The target is a Tox-PL-2 domain-containing protein from Cyanobacteriota, possibly just one domain of it.

Target sequence: MSDDELRQQISEIASKYKLFECNACALNIKNFLIQREISGKKVKIYTGSAKGKYGNIYNDDIGQNIATNGRHEGIAVQINGEELIFDNIHNKGIPKQEWLAKFYCLALDLGGQFEITEIEF

The starting design is a 64-residue minibinder: NLYDFFTEEEKGMSKREQYEAKKKDARELKEMLAKAKSERSRKFLTILVTDYTEVVESLEREVQ

Backbone model:
Amino acid sequence: MSDDELRQQISEIASKYKLFECNACALNIKNFLIQREISGKKVKIYTGSAKGKYGNIYNDDIGQNIATNGRHEGIAVQINGEELIFDNIHNKGIPKQEWLAKFYCLALDLGGQFEITEIEF
Amino acid sequence: NLYDFFTEEEKGMSKREQYEAKKKDARELKEMLAKAKSERSRKFLTILVTDYTEVVESLEREVQ
Repeated sequence: MSDDELRQQISEIASKYKLFECNACALNIKNFLIQREISGKKVKIYTGSAKGKYGNIYNDDIGQNIATNGRHEGIAVQINGEELIFDNIHNKGIPKQEWLAKFYCLALDLGGQFEITEIEF
Repeated sequence: NLYDFFTEEEKGMSKREQYEAKKKDARELKEMLAKAKSERSRKFLTILVTDYTEVVESLEREVQ
């Protein structure tokens, strides 16, 4: 499977998921890749607190709140020599550093930062 | 949805407790909006203040 075909098939999977469905989106992309023996990473961001208002995550590209439990995730895959992240919001994949920069939360207003976890598979 | 802005712990509270918790959240968000220094922060906080104010008004009717 070519990298262009791989990107297109991952995009097709991700496009089926709505706002607030990032876990299911990431799981199905991961399962597809594992079936094809293609490695990747689950990339998770966390606000540092899921209590009350601190659980809100905003995404610049859609101008909306996209999480209320302080957590969001996507799948990172190497495509044509570049690491792209796919999720239910950026379903065509965007470069990892652009993806990380799209999200905002109250911790950032207080001088903090997202906690980032990567899990290889 | 009203409960989109609740933690699992908060969903288990009484309606009066939920109302007081969201009223506190809305007040604190308004204070943060007043101090916001960037356009990005102001856009985010404006959305949250609007949403949380709606939640508070809805809960207020339920606890009366």

The site on the target combines aromatic and aliphatic side chains (Y58, Y104, L106) with polar and charged ones (K53, N56, D60, D109). The binder meets it with its second and third helices and a loop near its N-terminus. Nothing here is measured in an experiment: the structures and the effects on binding are all computational predictions. Each variant is compared with the parent sequence, meaning the best design so far.

What does I47L do in the binder's third helix? Predicted affinity is higher, and the mutation joins the parent sequence. Isoleucine rests against target Y58, while leucine keeps that contact and also reaches target Q64. The two are the same size, but leucine branches farther from the backbone, which may suit both this surface and the helix.

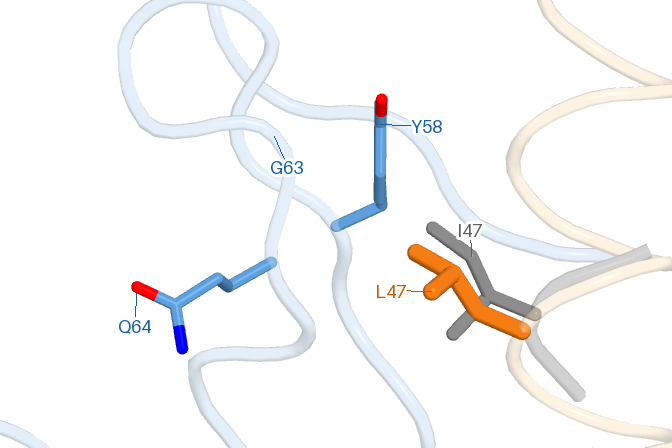
I47L beside target Y58 and Q64, with the old side chain in gray, the new one in orange and target residues in blue. Here and below, any dashes link polar atoms that lie close in one sampled model; the text follows the consensus of the predictions, so the two can differ.

How does F44L fare, one turn earlier in that helix? It also gives higher predicted affinity and is carried forward. Phenylalanine lies against target N56, Y58, Y104, C105 and L106. Leucine gives up N56 and C105 but adds target N65, and binder K43 now meets target Y58. Some other contacts drop away, including binder D25's salt bridge to target K53, so the benefit may come from how the helix sits.

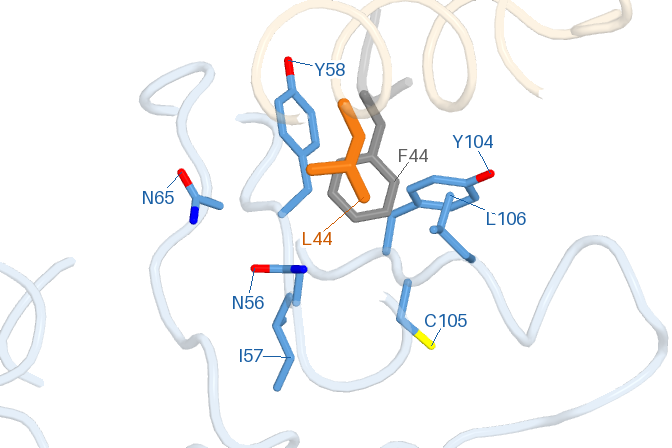
F44L among target N56, Y58, N65, Y104, C105 and L106.

What about S41A, near the start of the third helix? With alanine, predicted affinity is higher, so the parent sequence now carries I47L+F44L+S41A. Serine only grazes target Y104 and D109 at this stage, whereas alanine sits against the Y104 ring. A methyl group probably suits that ring better than an underused hydroxyl, and alanine also favors helices.

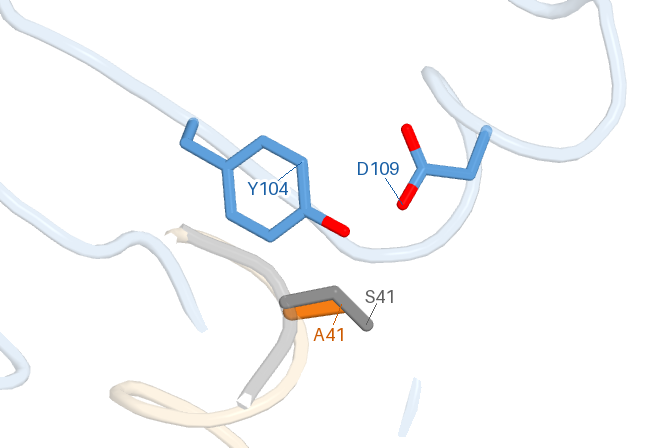
S41A next to target Y104 and D109.

What happens next door with R40Y? Predicted affinity is far lower. The binder's arginine forms a salt bridge with target D60, hydrogen bonds to the backbone of target A101 and F103, and leans on target Y104. The variant cannot be placed reliably on the target, so its contacts are unknown, but a neutral ring is unlikely to replace that network.

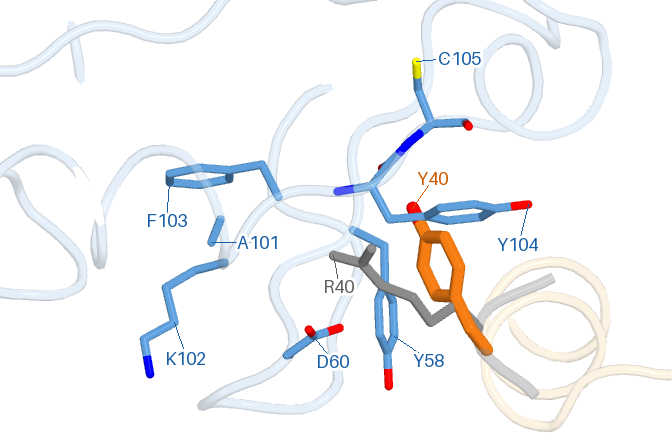
R40Y overlaid on the parent's pose, near target D60, A101, F103 and Y104.

How does a polar side chain behave in L47Q? Predicted affinity is about the same, and leucine stays. Packing against target Y58 and Q64 gives way to hydrogen bonds with the backbone of target G63 and N65. The two ways of engaging this strand region appear to be roughly an even trade.

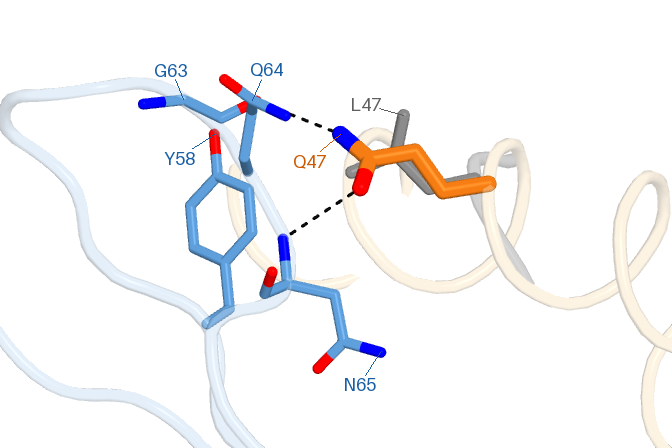
L47Q with target Y58, G63, Q64 and N65.

What comes of D4Y in the binder's N-terminal loop? This variant has much lower predicted affinity. Both residues hydrogen bond through their backbone to target T68, and tyrosine adds packing against target F20. The contacts do not explain the drop, though aspartate's charge or its influence on the loop's shape could matter.

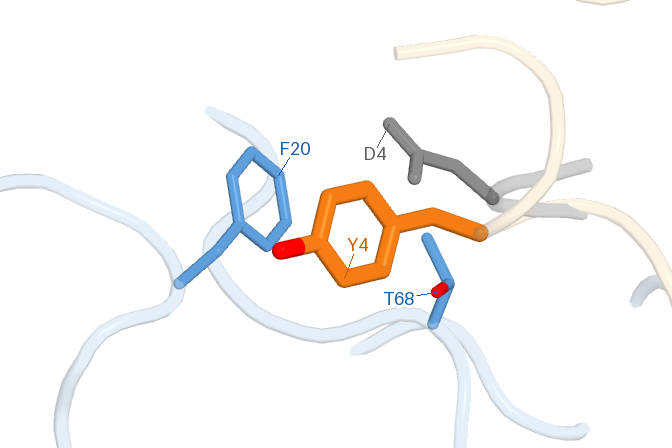
D4Y near target F20 and T68.

What is the effect of Y52Q, farther along the third helix? Predicted affinity is lower. Tyrosine lies against target K53 and hydrogen bonds to target N56, while glutamine finds no lasting partner. Binder D4 also loses its bond to target T68, and binder M32 leaves target L106. Glutamine can form hydrogen bonds, but seems to lack the ring's reach and packing surface.

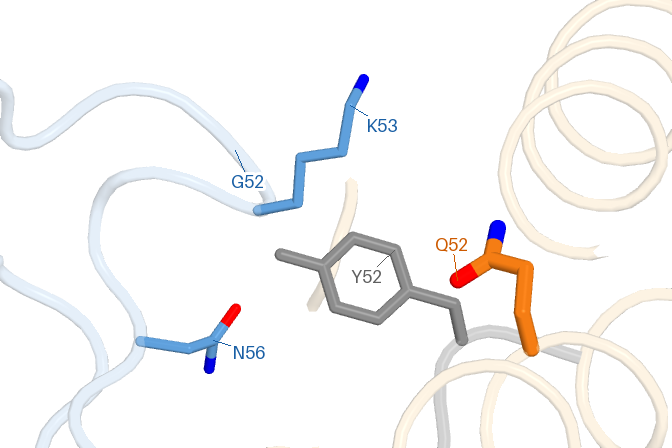
Y52Q beside target G52, K53 and N56.

And Y52N, at the same position? Here predicted affinity is far lower than the parent's. Asparagine likewise keeps neither of tyrosine's contacts, with target K53 and N56, and both binder D4 and F5 let go of target T68. Together, the two amides suggest that the ring supports the interface beyond its immediate neighbors.

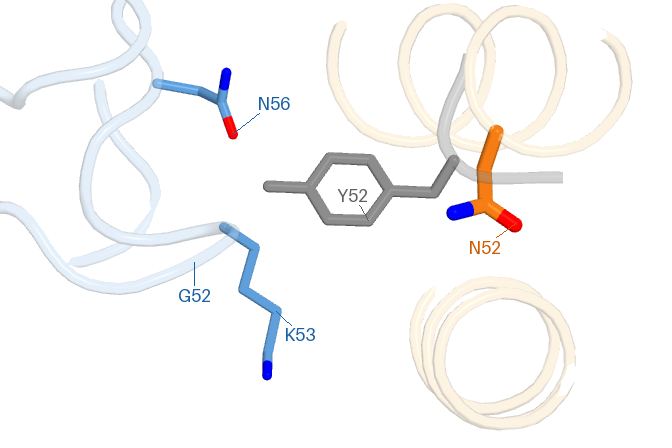
Y52N beside target G52, K53 and N56.

Where does L48N, in the middle of the third helix, take the design? Its predicted affinity is much lower. Leucine presses against target N56, but asparagine only brushes that residue and target K53. Binder M32 and L44 also lose contact with target L106 and N65, respectively. Even beside a polar target residue, nonpolar bulk seems more useful than an amide without a partner.

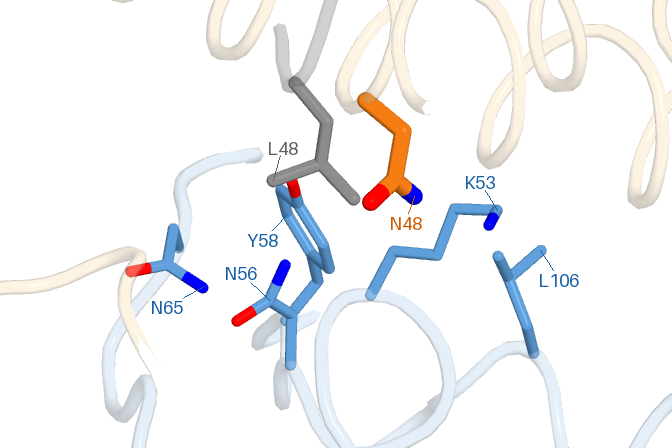
L48N with target K53, N56, Y58, N65 and L106.

What does removing a charge with D25N do in the second helix? It leaves predicted affinity far lower. In the current parent sequence, binder D25 again touches target K53 and forms a salt bridge with it. Asparagine holds no steady contact, and binder E28 loses its own bridge to that lysine. Since the side chain's size hardly changes, charge is the likely cause.

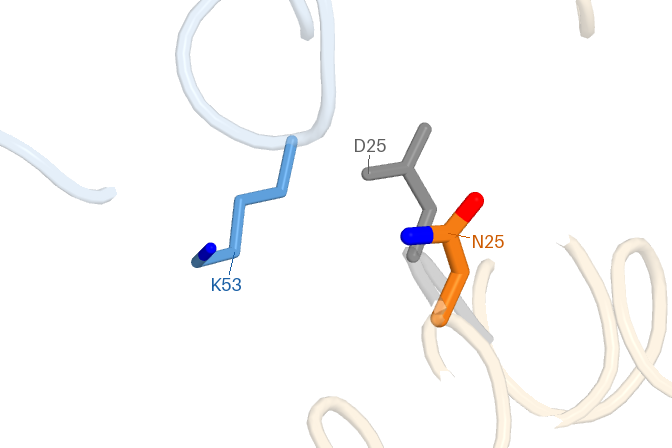
D25N facing target K53.

How does the third helix respond to A41Y? Predicted affinity is much lower. Alanine's contact with target Y104 is replaced by tyrosine's with target L106 and D109, while binder L44 trades target N65 for C105. The large ring may push the helix out of the position that alanine allows.

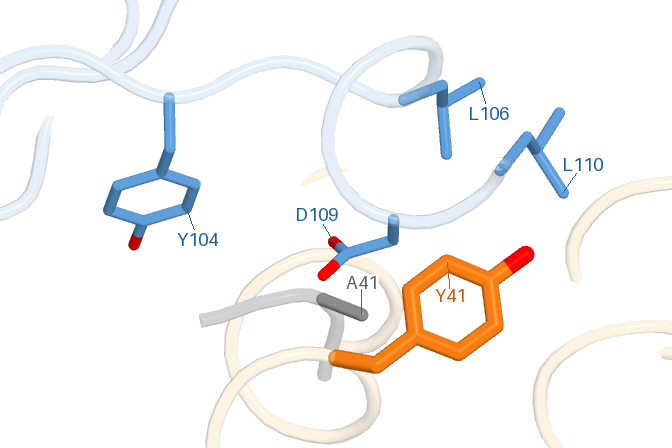
A41Y among target Y104, L106, D109 and L110.

What follows from L47T? The result is far lower predicted affinity. Where leucine packs against target Y58 and Q64, threonine only skims target Y58, G63 and N65. Polarity alone is an unlikely explanation, since glutamine is tolerated. Threonine is short and, like the original isoleucine, branches close to the backbone, so reach and shape probably matter more.

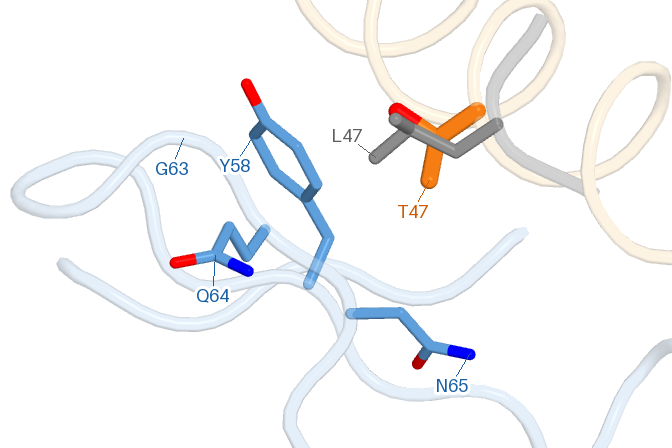
L47T alongside target Y58, G63, Q64 and N65.

What if L44F restores the starting residue in the current parent sequence? Predicted affinity is lower. Phenylalanine adds target N56, I57 and C105 but loses target N65, and binder K43 comes off target Y58. This agrees with the earlier F44L result: touching more of the target need not mean fitting it better.

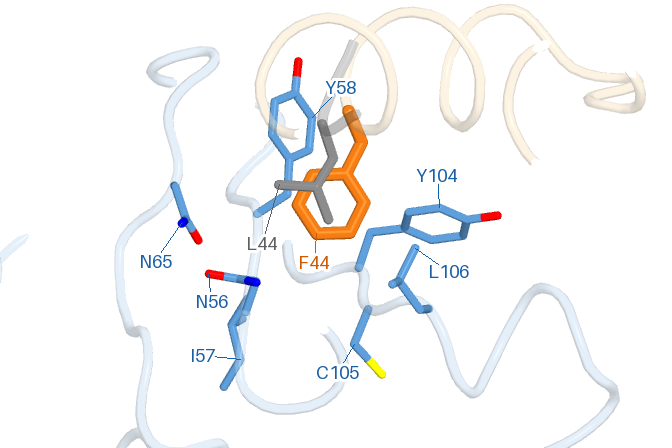
L44F among target N56, I57, Y58, N65, Y104, C105 and L106.

How does R40L compare with the parent sequence? Its predicted affinity is far lower. Leucine lies against target Y58, D60 and Y104, but cannot make arginine's salt bridge or its hydrogen bonds to the target backbone. Binder K43 pairs with target D60 instead, which suggests that a nearby positive charge cannot stand in for arginine's whole network.

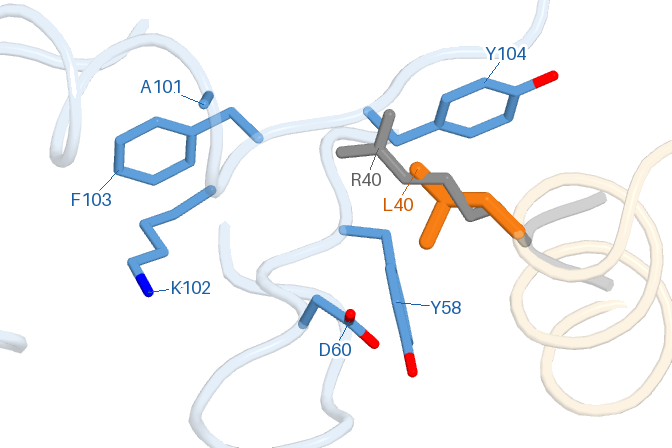
R40L near target Y58, D60, A101, F103 and Y104.

What does K43W change, a turn farther along the helix? It makes predicted affinity much lower. Lysine rests on target Y58, whereas tryptophan lies against target D60 and Y104, both partners of binder R40. That arginine loses its hydrogen bonds to target A101 and F103, so the bulky ring plausibly crowds it out of place.

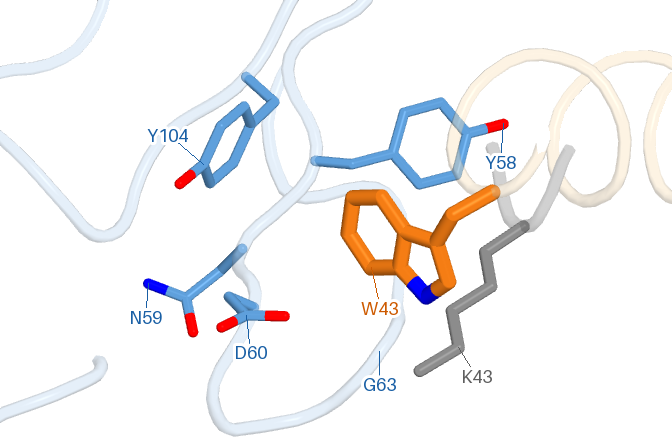
K43W with target Y58, D60 and Y104.

What happens when E28P puts a proline in the second helix? Predicted affinity is lower. Glutamate packs against target K53 and forms a salt bridge with it, while proline hardly reaches it. Binder D25 picks up backbone hydrogen bonds with that lysine and a contact with target G52, apparently too little to compensate. Proline may also distort the helix.

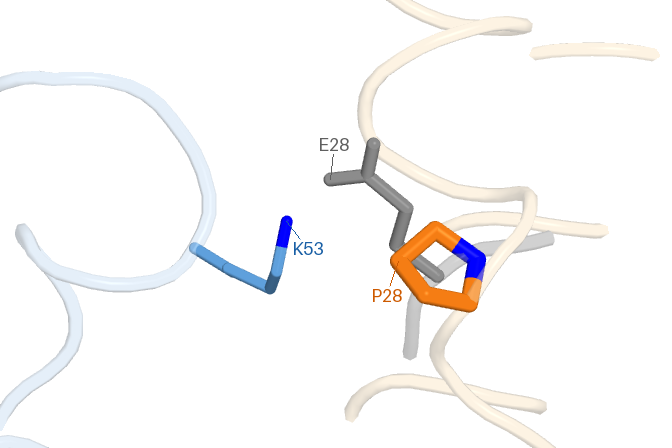
E28P facing target K53.

How does the smaller side chain of L44V fare? Predicted affinity comes out far lower. Valine keeps target Y58 and Y104 but misses N65 and L106. Binder K43 and L47 also lose contact with target Y58 and Q64, respectively. Valine seems too short for this spot and phenylalanine too bulky, with leucine fitting between them.

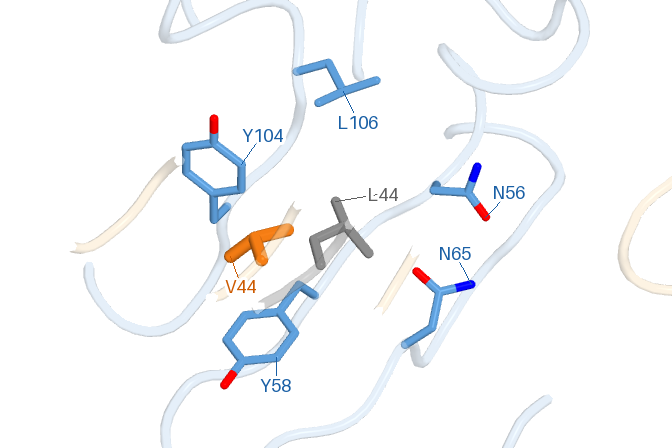
L44V among target N56, Y58, N65, Y104 and L106.

The best design overall is I47L+F44L+S41A, with much higher predicted affinity than the start and a confidently modelled interface.

Final sequence: NLYDFFTEEEKGMSKREQYEAKKKDARELKEMLAKAKSERARKLLTLLVTDYTEVVESLEREVQ

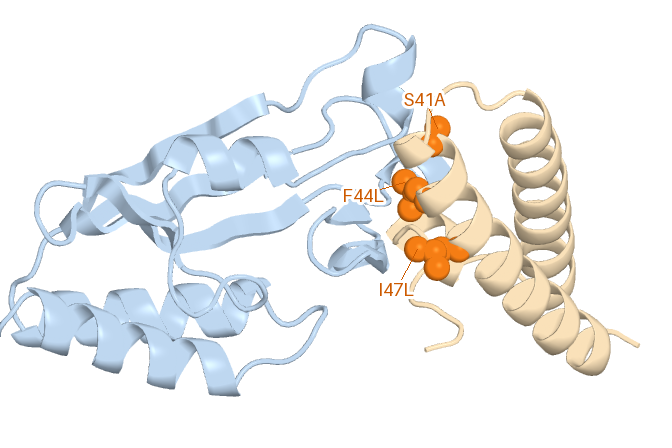
The final complex, with the target in pale blue, the binder in pale orange and the side chains from I47L+F44L+S41A as orange spheres.

Against this target, the predictions favor a helix that lays modestly sized nonpolar side chains across target Y58, Y104 and L106 and onto N56. On the binder, that means alanine at 41 and leucine at 44 and 48. Position 47 does best with a side chain that branches away from the backbone, either leucine for packing or glutamine for hydrogen bonds.

Around that patch, the predictions favor specific partners. Binder R40 engages target D60 and the backbone of target A101 and F103, while binder K43 lies on target Y58. Acidic residues at binder 25 and 28 pair with target K53, and binder Y52 spans target K53 and N56.

The changes to avoid, by the same predictions, are large aromatics at binder 40, 41, 43 or 44, short branched residues at 44 or 47, amides at 48 or 52, and loss of the charges at 25, 28 or 40. Binder position 4 also does better with aspartate than with tyrosine, for reasons its contacts leave open.